# Shaping a helical minibinder against a plant C2 domain

The target is a C2 domain-containing protein from Musaceae, the banana family, or possibly one domain of it: MSKGELEVLLVDAKGLAGADVIGKIDPYVVIQYRDQERKSRIARNQGRNPIWNQTLKFPVYSSAINNPIQHKLTLRIMDYDTVTADDFIGHATIHVGEVIASGMEKGIAELPPTKYRVVLEDKRYHGAIRVGVTFRTMVEED

The starting binder has 74 residues in two helices joined by a loop: MSEEKRRRIEFLERLDNIVFKLQLELDEAVDELARAEGSEEEFVEEYRIAEKIYRALQRMDNRVDERLEEVKAQ

This is the structural model for those sequences.
Amino acid sequence: MSKGELEVLLVDAKGLAGADVIGKIDPYVVIQYRDQERKSRIARNQGRNPIWNQTLKFPVYSSAINNPIQHKLTLRIMDYDTVTADDFIGHATIHVGEVIASGMEKGIAELPPTKYRVVLEDKRYHGAIRVGVTFRTMVEED
Amino acid sequence: MSEEKRRRIEFLERLDNIVFKLQLELDEAVDELARAEGSEEEFVEEYRIAEKIYRALQRMDNRVDERLEEVKAQ
């Protein structure tokens, strides 16, 4: 019984922190919205400037609509490793409460692809990730 | 690189860091409010205000980044 859907367009990133040129990082993104989590494909061997051009979708339920604090996307950028544990590169946060509210009112709303800074574990920042967001309401049948 | 170009970059990087510090402060303030019992229903309007500030800070970050790119390309 979703009230609508967030469509998150994961475009690319530039200047990610990471190992270095010797073993190009294999970046992927874990996007969290409330209790939902989606993983992007792995931008294998693309290094610090990966391109995904991938849309990930999150249903939005009525229980969430009335809680503006719950309306953020947390993007965790990871370096995939086949041998050891994946490394955390950094994160970005996108606030989507207004795009959801506007879309509930108008049927659809969007945040155009925008560069969001990537925050490192030590609270510095390095690089940016480009993300677009669209919210569409569920169309009712009458 | 010219001295003027170097000074422009230094100033813009300082502005970028100021905007980042504001984003971090806002995150901490929102997180602190979010830990209060019943906060999500109690502070709806305050969270709406915070989100508008997040959006304003994002626009400022984008503007500084655009100017930095312009200067570095000169």

The site spans three patches of the target: N66 through I69, then H95 through E98, and a strand carrying T114, K115, Y116, R117 and V119, with K123, R124 and Y125 in the following loop. Nothing here is measured in a lab; every structure and outcome is computed. Each candidate is made from the working design, the best so far, and compared with it.

## Both helices and the connecting loop

How would Q23→S change the binder's predicted engagement with the target? Q23, on the first helix, hydrogen-bonds to target R117. The change weakens modelled engagement. S23 makes no lasting contact, probably because serine is too short to reach the arginine.

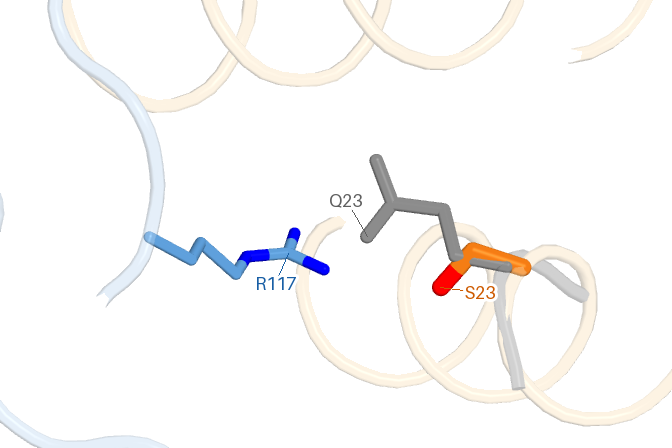
Q23→S beside target R117, with the old side chain in gray, the new one in orange and the target's residues in blue. The close-ups each come from a single predicted structure, whose polar contacts are dashed; the discussion ignores those that don't recur across predictions.

Assuming L26→A + D27→E + E51→V were built, would it beat the working design? L26 and D27 have no regular target contact, while E51, on the second helix, lies against target H95, G97 and E98 and hydrogen-bonds to the backbone of the last two. Probably not; it is predicted to fall far short. No reliable complex emerges. Valine cannot make those hydrogen bonds, but three simultaneous changes leave the cause open.

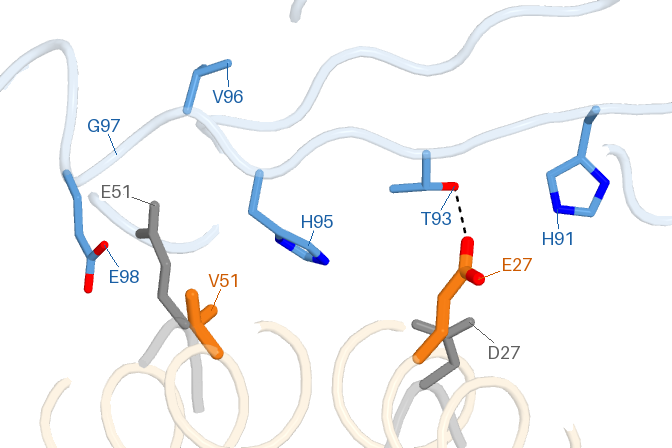
E51→V and D27→E, with target H91, T93 and H95 through E98.

Would you expect E40→D + Y47→H + Q58→N to loosen the binder's hold? E40, in the loop, touches target I69. On the second helix, Y47 rests on target P68 and I69, and Q58 meets T114 and Y116 and hydrogen-bonds to the K115 backbone. No, the predicted hold tightens, and this becomes the working design. D40 keeps I69, H47 has no persistent contact here, and N58 keeps Y116 and the backbone bond. Binder N62 gains hydrogen bonds to target T114 and the K115 backbone. Smaller side chains may let the helix settle against the strand, though no single mutation can take the credit.

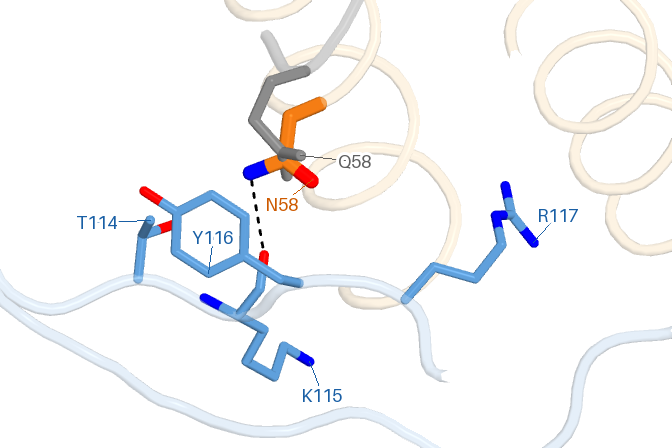
Q58→N, with target T114, K115, Y116 and R117.

Does D16→S hurt predicted binding? D16, on the first helix, forms a salt bridge and a backbone hydrogen bond with target R117, and a hydrogen bond with Y125. No, it helps in the model, and S16 is carried forward. Serine keeps the backbone bond and replaces the salt bridge with a hydrogen bond. Binder N17 now bonds to Y125, and binder D61 packs against R117. A small polar group may let its neighbors fit better, outweighing the lost charge pair.

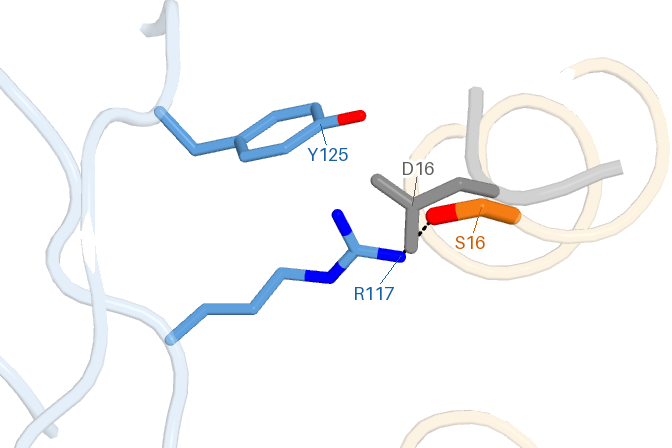
D16→S, with target R117 and Y125.

Is S16→D + E51→L + R55→M likely to hurt the interaction? S16 bonds to target R117, E51 to the G97 and E98 backbone, and R55, on the second helix, pairs with E98. Yes, the prediction is worse. D16 regains its earlier contacts, but L51 only packs against target P68, I69 and H95, and M55 merely grazes E98 and L111. Binder K52 also loses its salt bridge to E98. Hydrophobic contact seems a poor substitute for these polar links, although the return to D16 may contribute.

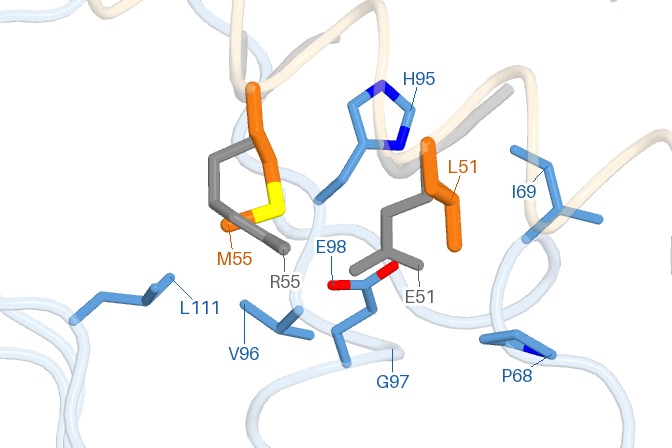
E51→L and R55→M, with target P68, I69, H95 through E98 and L111.

## Along the target strand, T114 to Y125

Gain, loss or no change from E66→D? E66, late in the second helix, has no consistent target contact. Essentially no predicted change, so E66 stays. D66 forms a salt bridge with target K115, but binder D65 and E69 already pair with that lysine, so another acid may add little.

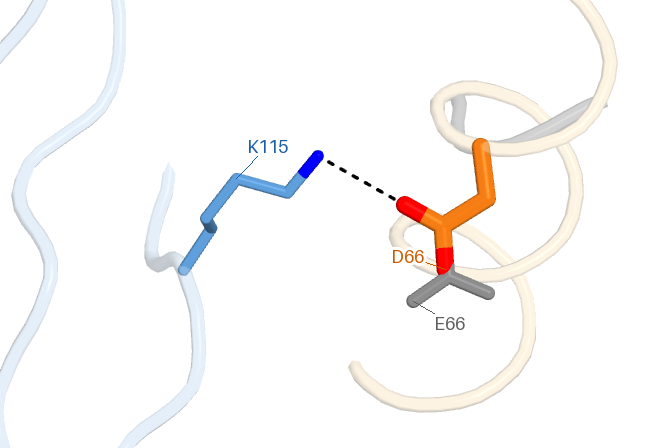
E66→D, with target K115.

How would F20→Y + L24→Y + N58→M change engagement? On the first helix, F20 nestles among target R117, V119, K123, R124 and Y125, and L24 brushes K123. N58 holds the target's K115 backbone and touches Y116. Predicted engagement weakens sharply, with no dependable bound arrangement. Added bulk or the loss of the N58 amide could be responsible; this candidate cannot separate them.

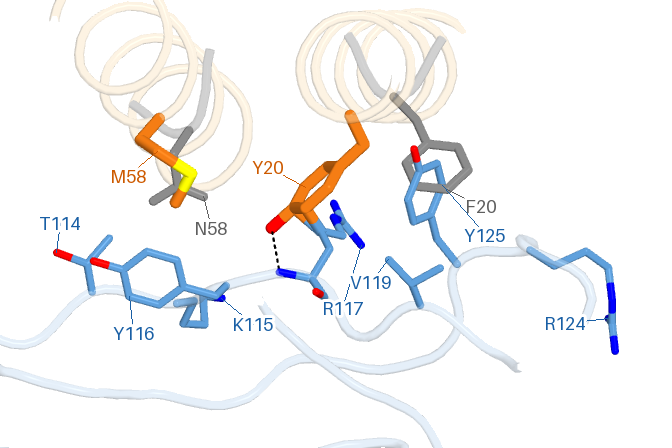
F20→Y and N58→M, with target T114 through R117, V119, R124 and Y125.

If S16→D + F20→W + R55→Y were built, would it outdo the working design? S16 bonds to target R117, F20 fills the patch between R117 and Y125, and R55 pairs with E98. Probably not; the model puts it behind. W20 keeps R117, V119 and Y125 but loses K123 and R124. Y55 trades the salt bridge for packing on target H95, E98 and L111 and a bond to the H95 backbone. D16 recovers its salt bridge, while binder N17 lets go of Y125. The larger rings may fit less well, but their effects are mixed with that of D16.

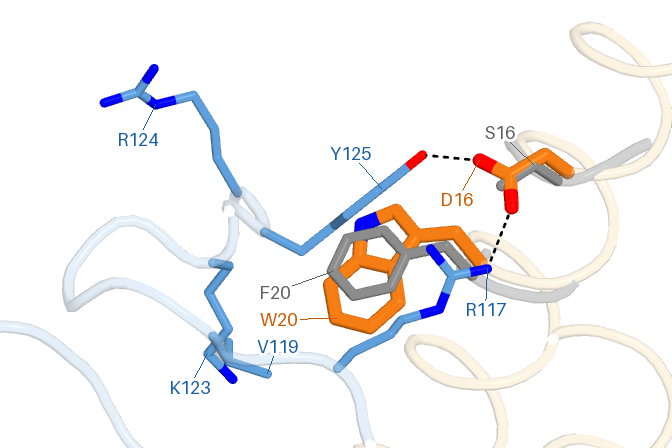
F20→W and S16→D, with target R117, V119, K123, R124 and Y125.

Would you expect N58→F to loosen the hold? N58 sits against target Y116 and bonds to the K115 backbone. Yes, the predicted hold loosens greatly, and the model finds no convincing placement for the binder. An exposed backbone group needs a polar partner, and a bulky ring offers none. That reading also fits the earlier candidate carrying methionine here.

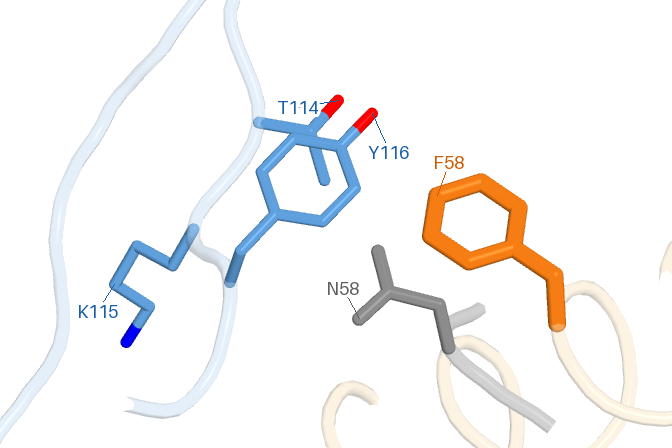
N58→F, with target T114, K115 and Y116.

Does D65→A hurt binding? D65, on the second helix, forms a salt bridge with target K115. Yes, it hurts predicted binding badly. A65 makes no lasting contact, and farther away binder K52 and R55 lose contacts with target E98. The aspartate may help position the whole helix.

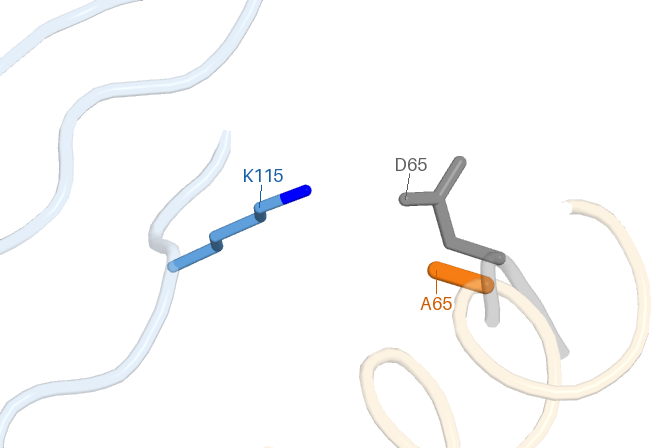
D65→A, with target K115.

Is F20→L likely to harm the interaction? F20 lies against target R117, V119 and the K123 to Y125 loop. Yes, the predicted harm is large. L20 reaches only R117 and Y125, and binder N17, R55 and E69 lose contacts too. Hydrophobicity alone appears insufficient: the patch seems to suit phenylalanine's flat shape and size, since tryptophan also covers less of it.

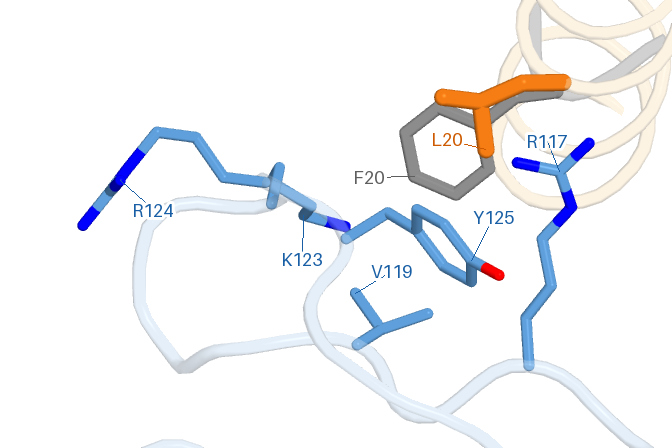
F20→L, with target R117, V119, K123, R124 and Y125.

Gain, loss or no change from E69→L? E69, near the end of the second helix, pairs with target K115. A predicted loss. L69 has no regular contact, and binder S16 and D61 each lose a contact with target R117. An acid here probably helps steady the binder along this basic strand.

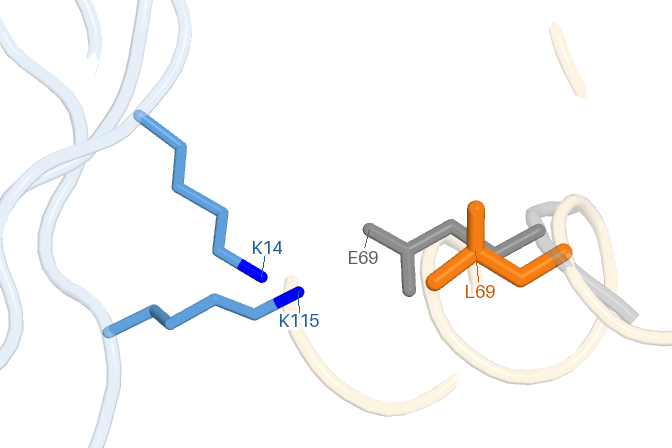
E69→L, with target K14 and K115.

How would S16→Q + Q23→E + D65→E change engagement? S16 and Q23 hydrogen-bond to target R117, and D65 pairs with K115. Modelled engagement weakens. Q16 keeps only the backbone bond, E23 has no stable contact, and E65 hardly reaches K115. Side-chain geometry seems to matter as well as charge, though the blame cannot be divided.

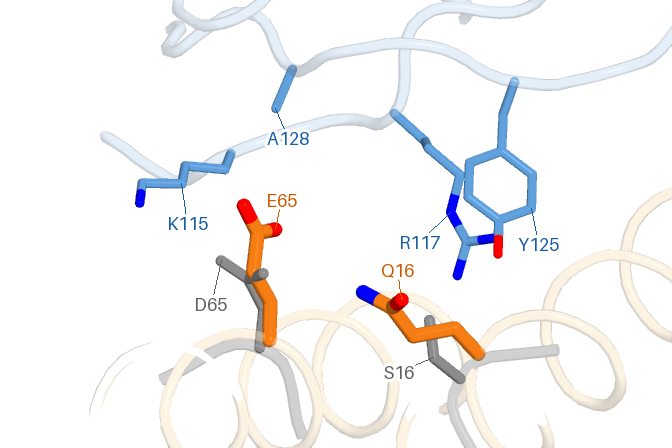
S16→Q and D65→E, with target K115, R117, Y125 and A128.

## From the loop along the second helix

Would a variant with only E51→V beat the working design? E51 packs against target H95, G97 and E98 and bonds to the backbone of the latter two. Probably not; it is predicted to bind far more weakly. V51 touches only H95. Binder Q23, K52 and E69 lose their links, while new ones form with target K72 and T93, suggesting a shifted binder. Glutamate probably caps backbone NH groups at the start of the target's helix, which neither valine nor leucine can do.

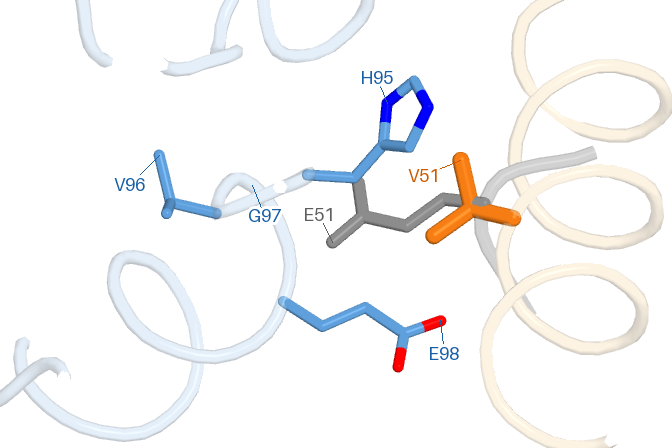
E51→V, with target H95, V96, G97 and E98.

Would you expect V44→A to loosen the hold? V44, early in the second helix, rests on target P68. No, the predicted hold is about the same, and V44 stays. A44 only skims P68, and binder D40 loses a hydrogen bond to target N67, so these edge contacts seem to contribute little.

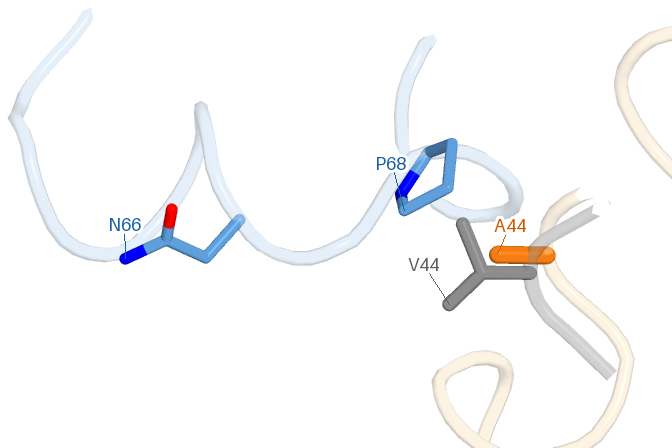
V44→A, with target N66 and P68.

Does Q23→A + D40→F + E69→D hurt binding? Q23 bonds to target R117, D40 bonds to N67 and touches I69, and E69 pairs with K115. Yes, predicted binding drops steeply. A23 and D69 make no sustained contact, F40 lies against target N67 and Q70, and binder N58 loses its backbone bond. The losses at 23 and 69 echo the single mutations there, so the effect of F40 itself is unclear.

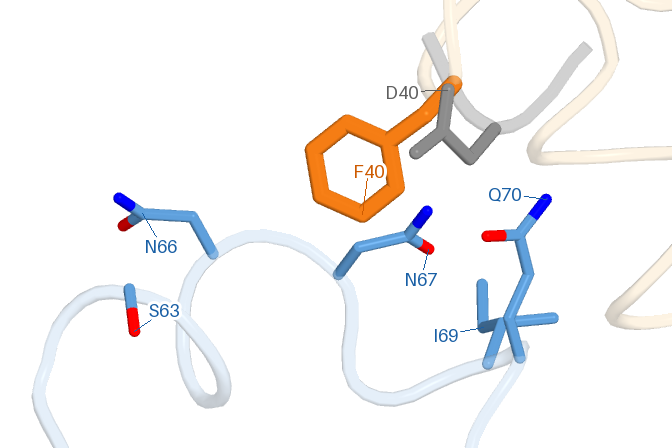
D40→F, with target S63, N66, N67, I69 and Q70.

Is D40→N + V44→D + E51→R likely to hurt the interaction? D40 meets target N67 and I69, V44 touches P68, and E51 bonds to the G97 and E98 backbone. Yes, severely in the prediction, which yields no trustworthy complex. Arginine might seem a natural partner for target E98, but it cannot accept hydrogen bonds from the backbone. A charge beside P68 may also cost something; neither effect is isolated.

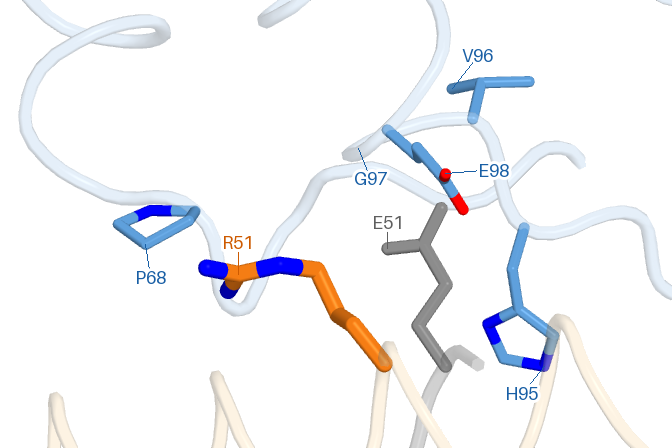
E51→R, with target P68 and H95 through E98.

Gain, loss or no change from D61→A? D61, on the second helix, packs against target R117 and forms a salt bridge with it. A predicted gain, and A61 is kept. Alanine preserves the packing, and binder D65 takes over the salt bridge to R117, although binder N17, R55 and N62 each lose a contact. A small neutral side chain may give the arginine room to reach D65.

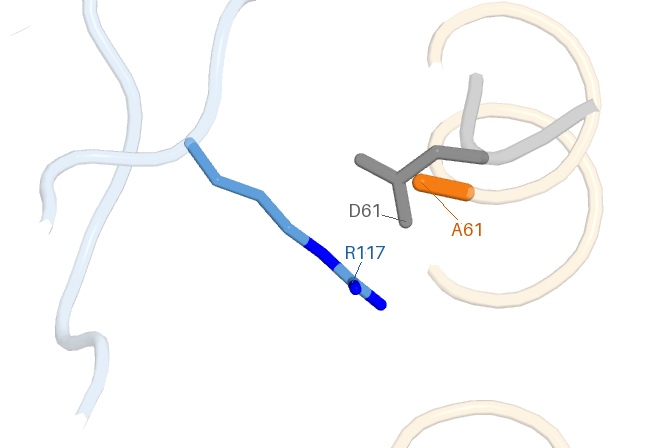
D61→A, with target R117.

## The whole interface

The best design overall carries D16→S + E40→D + Y47→H + Q58→N + D61→A. Its modelled interface is confident, and it is predicted to bind far better than the starting binder: MSEEKRRRIEFLERLSNIVFKLQLELDEAVDELARAEGSDEEFVEEHRIAEKIYRALNRMANRVDERLEEVKAQ

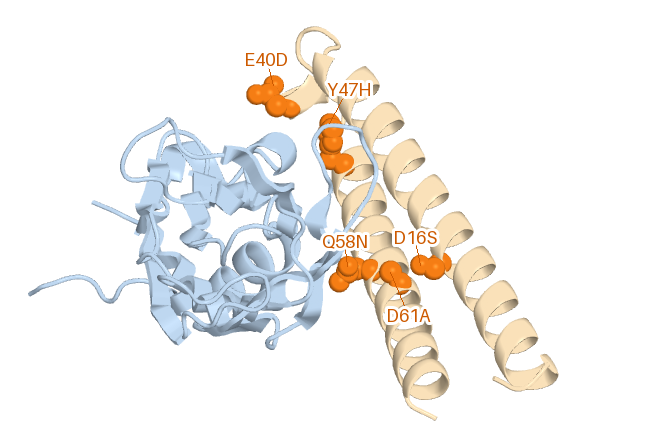
The final complex, with the target in pale blue, the binder in pale orange and the side chains that differ from the start as orange spheres.

The predictions favor phenylalanine at binder position 20, spread across the target patch from R117 to Y125. Around target R117, they favor small residues at 16 and 61, serine and alanine, with glutamine at 23 and aspartate at 65. Along the target's K115 backbone, they favor the compact amides N58 and N62. Glutamate at 69 also fares better than leucine, although its salt bridge is not a steady feature of the final model.

At the target helix, the models prefer glutamate at binder position 51 for its backbone hydrogen bonds, despite the like charge of target E98, which binder K52 and R55 pair with. The contacts around target P68 and I69, made in the final model by binder A34, D40, V44 and H47, look more forgiving, at least at 44.

The predictions discourage replacing backbone-bonding side chains at 51 or 58 with hydrophobic ones, shrinking F20 or Q23, and removing the acid at 65. Nor do they reward every salt bridge: adding one at 66 changes little, while giving up those at 16 and 61 improves predicted binding.